Client: How does a binder grip a mostly helical site where greasy side chains lie among many acidic ones? The target is a DUF1127 domain-containing protein from Aliiroseovarius sp.

Target sequence: MAYAISATHGLAHVIADALNTAIDTVATAVKNRIDYNKMVRELEALGPRELDDIGIAPWQIHEIAQESVYGR

Starting minibinder, 75 residues: PPSPEEERRRESRRMFPIFRGLMRELAARKRAGASKEELRELLERRFQEHAEEFKRLRTPRGLRVLRKILEQIIQ

Predicted starting complex, target first:
């Protein structure tokens, strides 16, 4: 009795952990895409003067946004 | 003497390596297990160390976006 309950309890924790991991993985992917798009929009909203002042070329915008969100 | 535009480009060339270096430093410390609080302290320290370079930039919106980029890495 106690062994069967303990084994079932351990299995429930494994399944719950797997589900939470899958949910966290999907949520992280969605958040990362949203953060990336937001960063691209903020960089694109800078005028040519602001981009030149901080040394960012227009073709670097997506690279910089990707590095900031995904790490490379 | 260089034109105002040339001088601005020279300043931008100095800033980009500083910011890319900060991006790499923060990312490396994060991979090494630094807490968000440690990373934020590092960010603020580096901004203080480069305060004169940031002061020469005349676009506060650009600086805010650069800070957002670095803070995104910390998240």
């Amino acid at each position: 009795m106690a062994y069967a309950i303990s084994a079932t309890h351990g299995l429930a924790h494994v399944i719950a952990d797997a589900l939470n991991t899958a949910i966290d993985t999907v949520a992280t992917a969605v958040k990362n895409r949203i953060d990336y798009n937001k960063m691209v929009r903020e960089l694109e909203a800078l005028g040519p003067r602001e981009l030149d002042d901080i040394g960012i070329a227009p073709w670097q915008i997506h690279e910089i946004a990707q590095e900031s969100v995904y790490g490379r | 003497p260089p034109s105002p535009e040339e001088e601005r480009r020279r300043e931008s060339r100095r800033m980009f390596p500083i910011f890319r270096g900060l991006m790499r430093e923060l990312a490396a410390r994060k991979r090494a297990g630094a807490s968000k609080e440690e990373l934020r302290e590092l960010l603020e320290r580096r901004f203080q160390e480069h305060a004169e370079e940031f002061k020469r930039l005349r676009t506060p919106r650009g600086l805010r976006v650069l800070r957002k980029i670095l803070e995104q890495i910390i998240q």

Consultant: It must cover hydrophobic surface while leaving charged groups access to water or a partner. Every structure and binding effect here, however believable, is computed rather than measured.

Client: What does R58A do? Binder Arg58, in a loop, only grazes target Asp53.

Consultant: It is predicted to destabilize the complex greatly. No reliable binding arrangement emerges, and so slight a contact doesn't explain why. The starting design remains the running best.

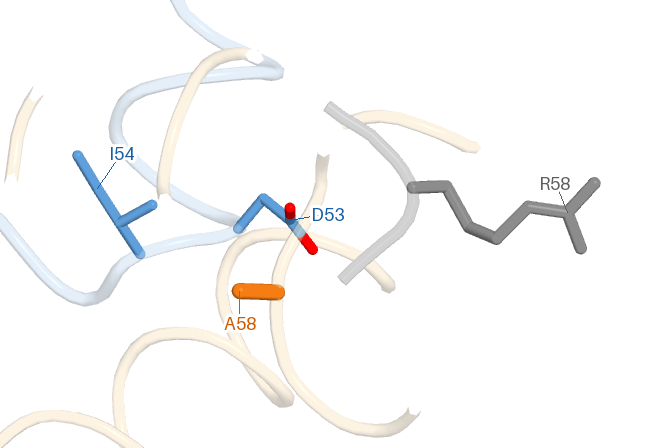
R58A overlaid on the earlier pose near target Asp53 and Ile54, with the old side chain gray, the new one orange and target residues blue. In every panel, a dashed line is a polar contact in that particular model; only those that persist from model to model count as bonds in the text.

Client: And S12F? Ser12, in binder helix 1, hydrogen-bonds to the backbone of target Asp52 and Asp53.

Consultant: The modelled interaction gets much weaker, and the binder cannot be placed with confidence. A phenyl ring probably needs more room than exists this close to the target backbone.

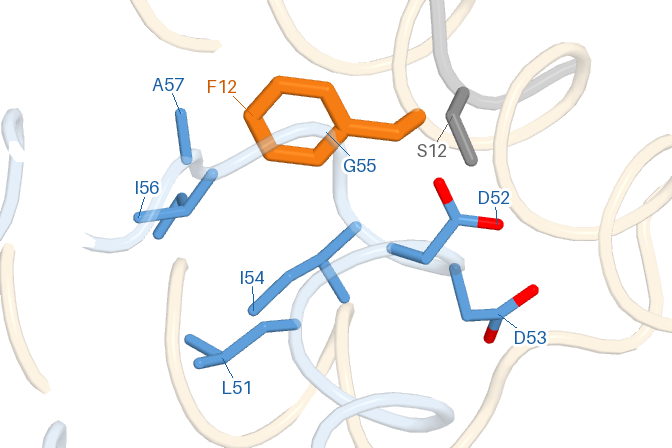
S12F overlaid on the earlier pose, beside target Leu51 through Ala57.

Client: In the binder's loop, Thr59 rests against target Glu50 and Asp53. How does T59K fare?

Consultant: It is computed to be unfavorable. Lysine keeps both neighbors but also meets target Arg49, whose like charge may offset any attraction. Binder Ile69 and Gln72 lose some packing too.

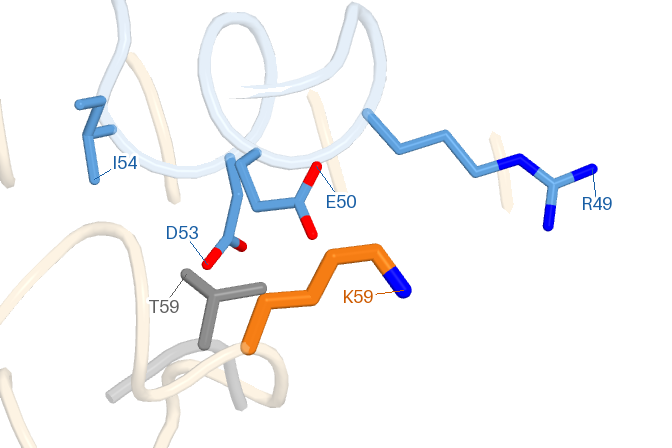
T59K with target Arg49, Glu50, Asp53 and Ile54.

Client: What about R20Q? Arg20, in binder helix 1, forms a salt bridge with target Glu67.

Consultant: The modelled interaction gets weaker. Glutamine finds no lasting partner in this design, which suggests that nothing compensates for the lost bridge.

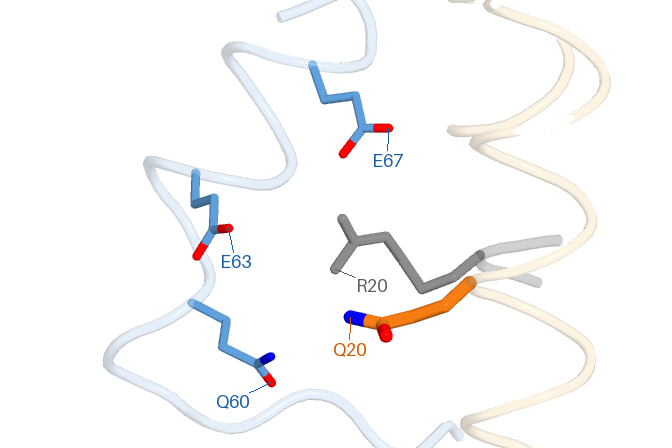
R20Q with target Gln60, Glu63 and Glu67.

Client: Arg61, in binder helix 3, hydrogen-bonds to the target's Ala45 backbone and leans on its Leu46. What happens with R61K?

Consultant: Predicted binding is about the same. Lysine keeps the contact with target Leu46 without the hydrogen bond, so that bond seems dispensable. Ties are not carried forward.

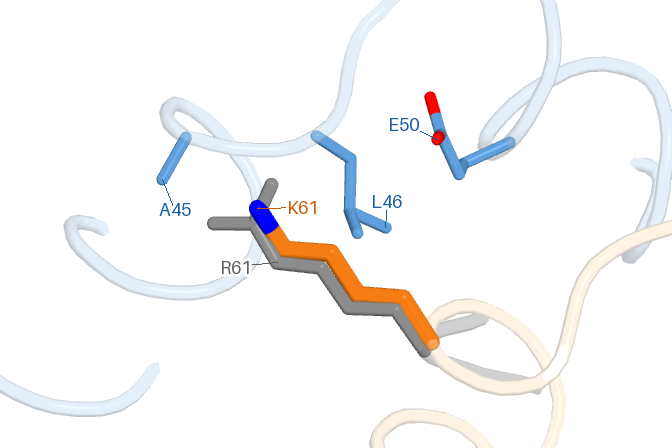
R61K with target Ala45, Leu46 and Glu50.

Client: And R61Q, removing that same arginine's charge?

Consultant: It is computed to be neutral. Glutamine only brushes target Leu46 and Glu50, but new backbone hydrogen bonds from binder Arg58 and Thr59 to target Asp53 may compensate.

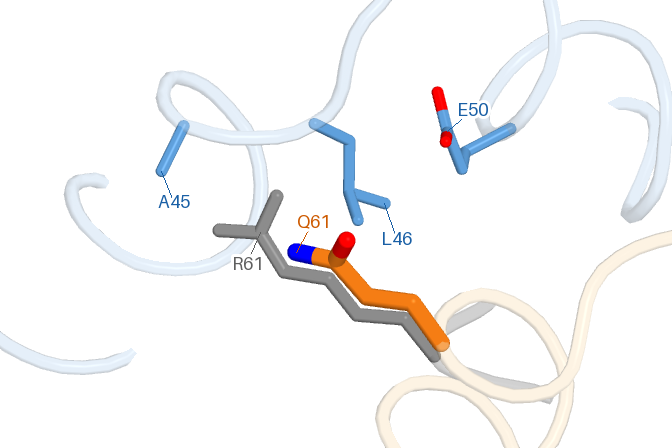
R61Q beside target Ala45, Leu46 and Glu50.

Client: What if that arginine becomes a ring, with R61H?

Consultant: That is predicted to destabilize the complex severely, leaving no trustworthy arrangement. Since glutamine is tolerated, lost charge is an unlikely cause; the shorter, rigid ring may fit poorly where flexible chains adapt.

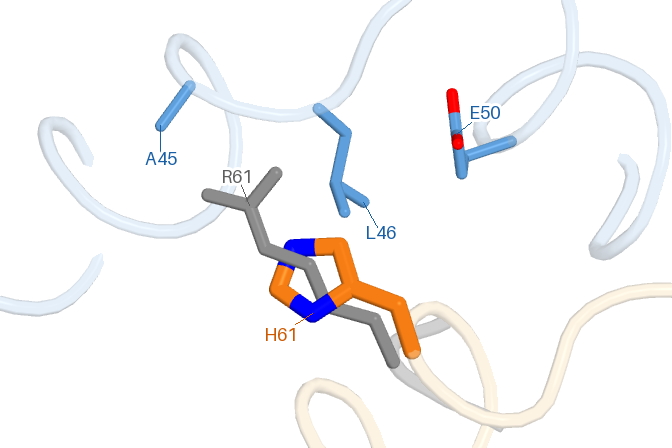
R61H near target Ala45, Leu46 and Glu50.

Client: Arg24, in binder helix 1, has no regular partner on the target. What does R24D do?

Consultant: The modelled interaction gets stronger, and this design becomes the running best. Aspartate lies just within reach of target Arg72, so reversing the charge plausibly turns repulsion into attraction, even without a close salt bridge.

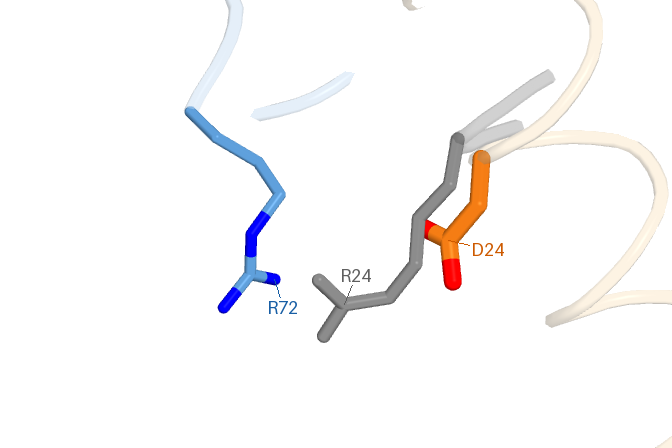
R24D with target Arg72.

Client: On that background, what about A27W? Ala27, further along binder helix 1, also lacks a consistent contact.

Consultant: It is predicted to stabilize the complex, making R24D+A27W the running best. Tryptophan hydrogen-bonds to the backbone of target Glu67 and lies against target Glu67, Tyr70 and Gly71. Its broad ring, with an NH donor, probably spans a gap that alanine cannot. Binder Arg31 and Thr59 also gain hydrogen bonds.

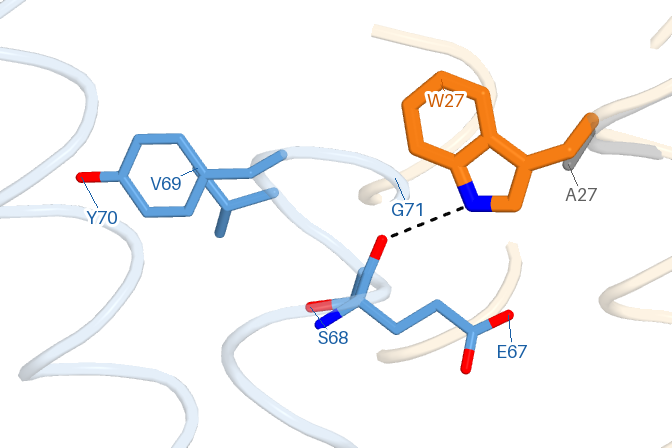
A27W with target Glu67 through Gly71.

Client: Leu66, in binder helix 3, sits against target Ile54. How does L66I compare?

Consultant: The modelled interaction is essentially unchanged. Isoleucine meets the same residue, suggesting that either branching pattern serves this hydrophobic contact.

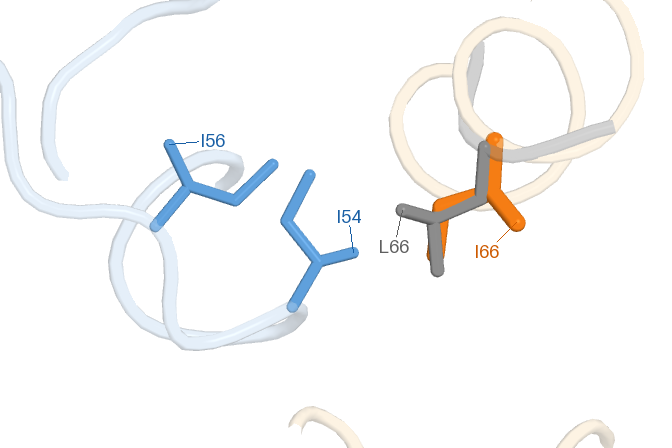
L66I with target Ile54 and Ile56.

Client: And L63E? Leu63, in that same binder helix, only skims target Ile54.

Consultant: This mutation is computed to be unfavorable. Glutamate's contact is equally marginal, but binder Val65 loses target Glu42, and binder Ile69 loses target Leu43. The charge may disturb how the helix sits.

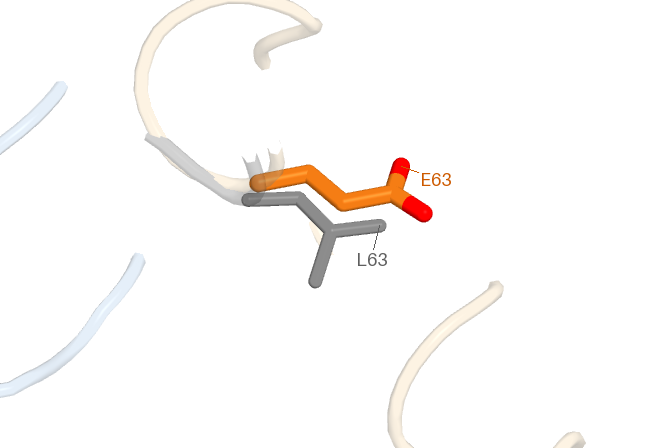
L63E, with no target residue close enough to draw.

Client: What does R20Q do alongside R24D+A27W? Binder Arg20 still bridges to target Glu67.

Consultant: Here it leaves predicted stability about the same. Glutamine now hydrogen-bonds to target Glu67, which may explain why the earlier penalty disappears. A mutation's effect can depend on its surroundings.

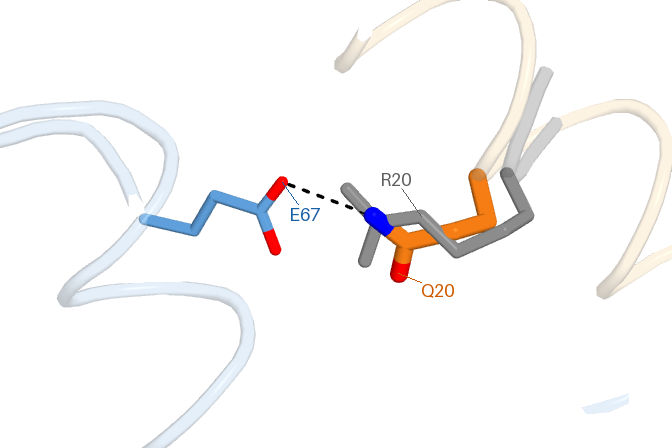
R20Q with target Glu67.

Client: And R20H, replacing that same bridging arginine?

Consultant: The modelled interaction gets weaker. Histidine touches and hydrogen-bonds to target Glu67, but binder Trp27 loses its packing there, and binder Val65 loses target Glu42. A hydrogen bond alone seems insufficient; the ring may suit its neighbors less well.

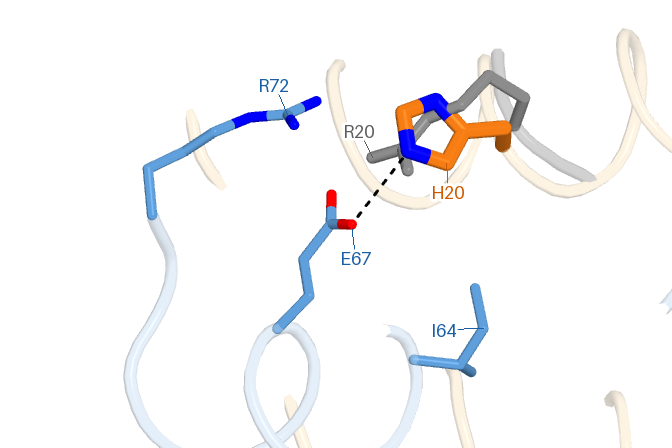
R20H with target Ile64, Glu67 and Arg72.

Client: Leu57, in the binder's loop, lies against target Asp53. What comes of L57R?

Consultant: It is computed to make little difference. Arginine adds a salt bridge to target Asp53 and a hydrogen bond to its backbone, but binder Phe16, Trp27 and Arg31 lose contacts, perhaps cancelling the gain.

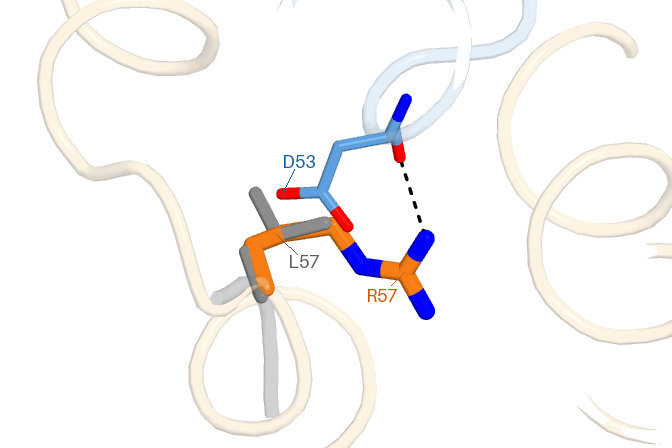
L57R with target Asp53.

Client: What about Q72V? Gln72, in binder helix 3, hydrogen-bonds to target Asp35 and nestles among target Asp35, Met39, Ser68 and Val69.

Consultant: It is predicted to destabilize the complex. Valine keeps the other neighbors but loses target Asp35, so glutamine's reach and polar tip probably matter.

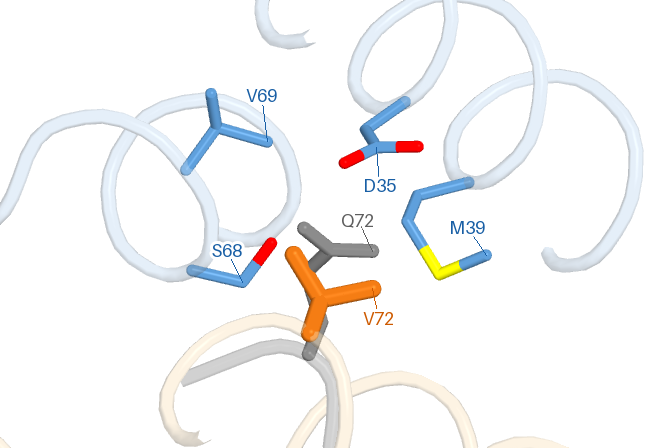
Q72V with target Asp35, Met39, Ser68 and Val69.

Client: In the running best, binder Ser12 has no persistent target contact. How does S12A fare?

Consultant: It is computed to be favorable and joins the running best. Alanine settles against target Asp53, while binder Arg8 gains a salt bridge to that residue. A small, helix-friendly methyl group seems to fit where phenylalanine would crowd.

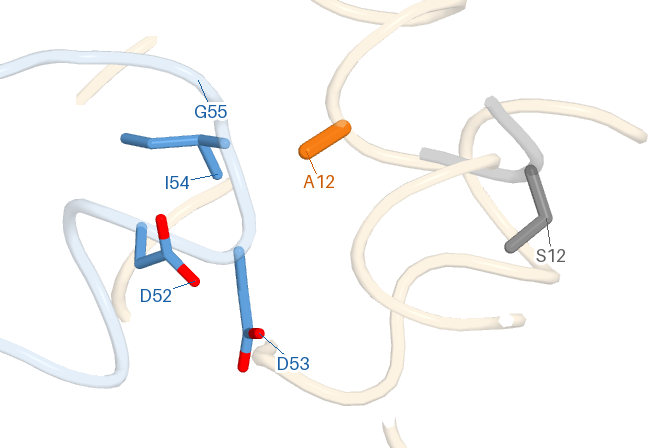
S12A with target Asp52 through Gly55, the old binder overlaid on the new pose.

Client: And L57V? Binder Leu57 now makes only glancing contact with target Asp53 and Ile54.

Consultant: The modelled interaction holds about level. Valine just reaches target Ile54, so there is probably little packing to gain or lose.

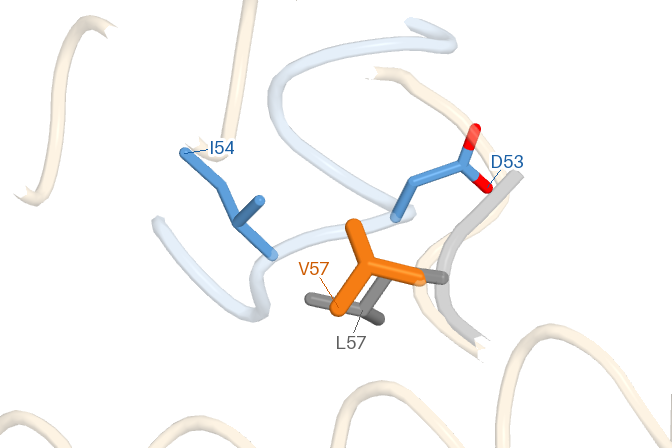
L57V with target Asp53 and Ile54.

Client: Gly62, in binder helix 3, lightly touches target Leu46 and Ile54. What does G62A do?

Consultant: Predicted stability hardly moves. Alanine presses against target Ile54, but the bridge from binder Arg8 to target Asp53 disappears, possibly offsetting the added packing.

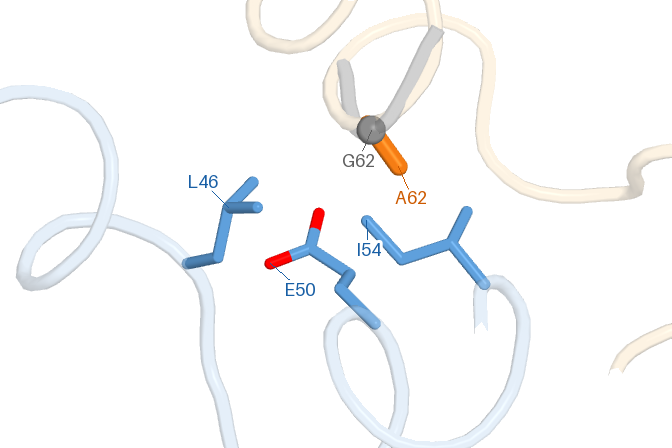
G62A with target Leu46, Glu50 and Ile54.

Client: Which design is best overall?

Consultant: S12A+R24D+A27W, whose modelled interaction is much stronger than the starting design's, with a confidently predicted interface.

Its sequence: PPSPEEERRREARRMFPIFRGLMDELWARKRAGASKEELRELLERRFQEHAEEFKRLRTPRGLRVLRKILEQIIQ

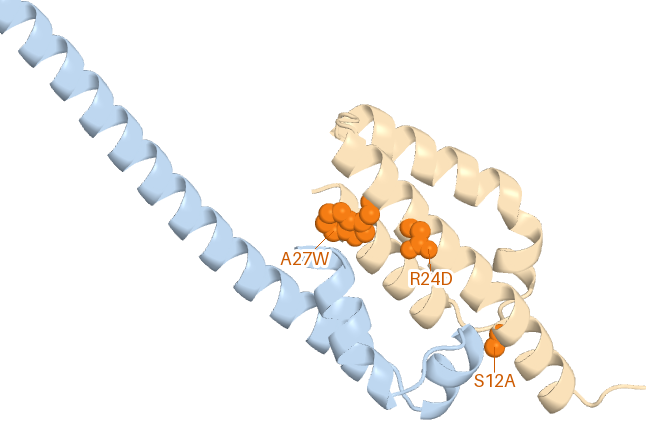
The whole final complex, with the target pale blue, the binder pale orange and the S12A+R24D+A27W side chains as orange spheres.

Client: So what does this target want from a binder?

Consultant: The predictions favor a hydrophobic center with polar partners around it. In binder helix 1, Phe16, Phe19 and Met23 cover target Ile56, Ile64, Glu67 and Ser68. In binder helix 3, Val65, Leu66 and Ile69 cover target Leu43, Leu46, Ile54 and Ile64, while binder Lys68 pairs with target Glu42. Most of those roles are inferred from contacts alone.

Along the binder, the predictions favor a small alanine at 12, an acid at 24 near target Arg72, tryptophan at 27, and glutamine at 72 to reach target Asp35. Arginine is the dependable choice at binder position 20, opposite target Glu67, while 61 accepts flexible polar side chains, and Arg58 is best retained.

They disfavor a bulky ring at binder position 12, histidine at 20 or 61, lysine at 59, glutamate at 63 and valine at 72. Judge any new contact together with those lost elsewhere, since even an added salt bridge can leave predicted binding unchanged.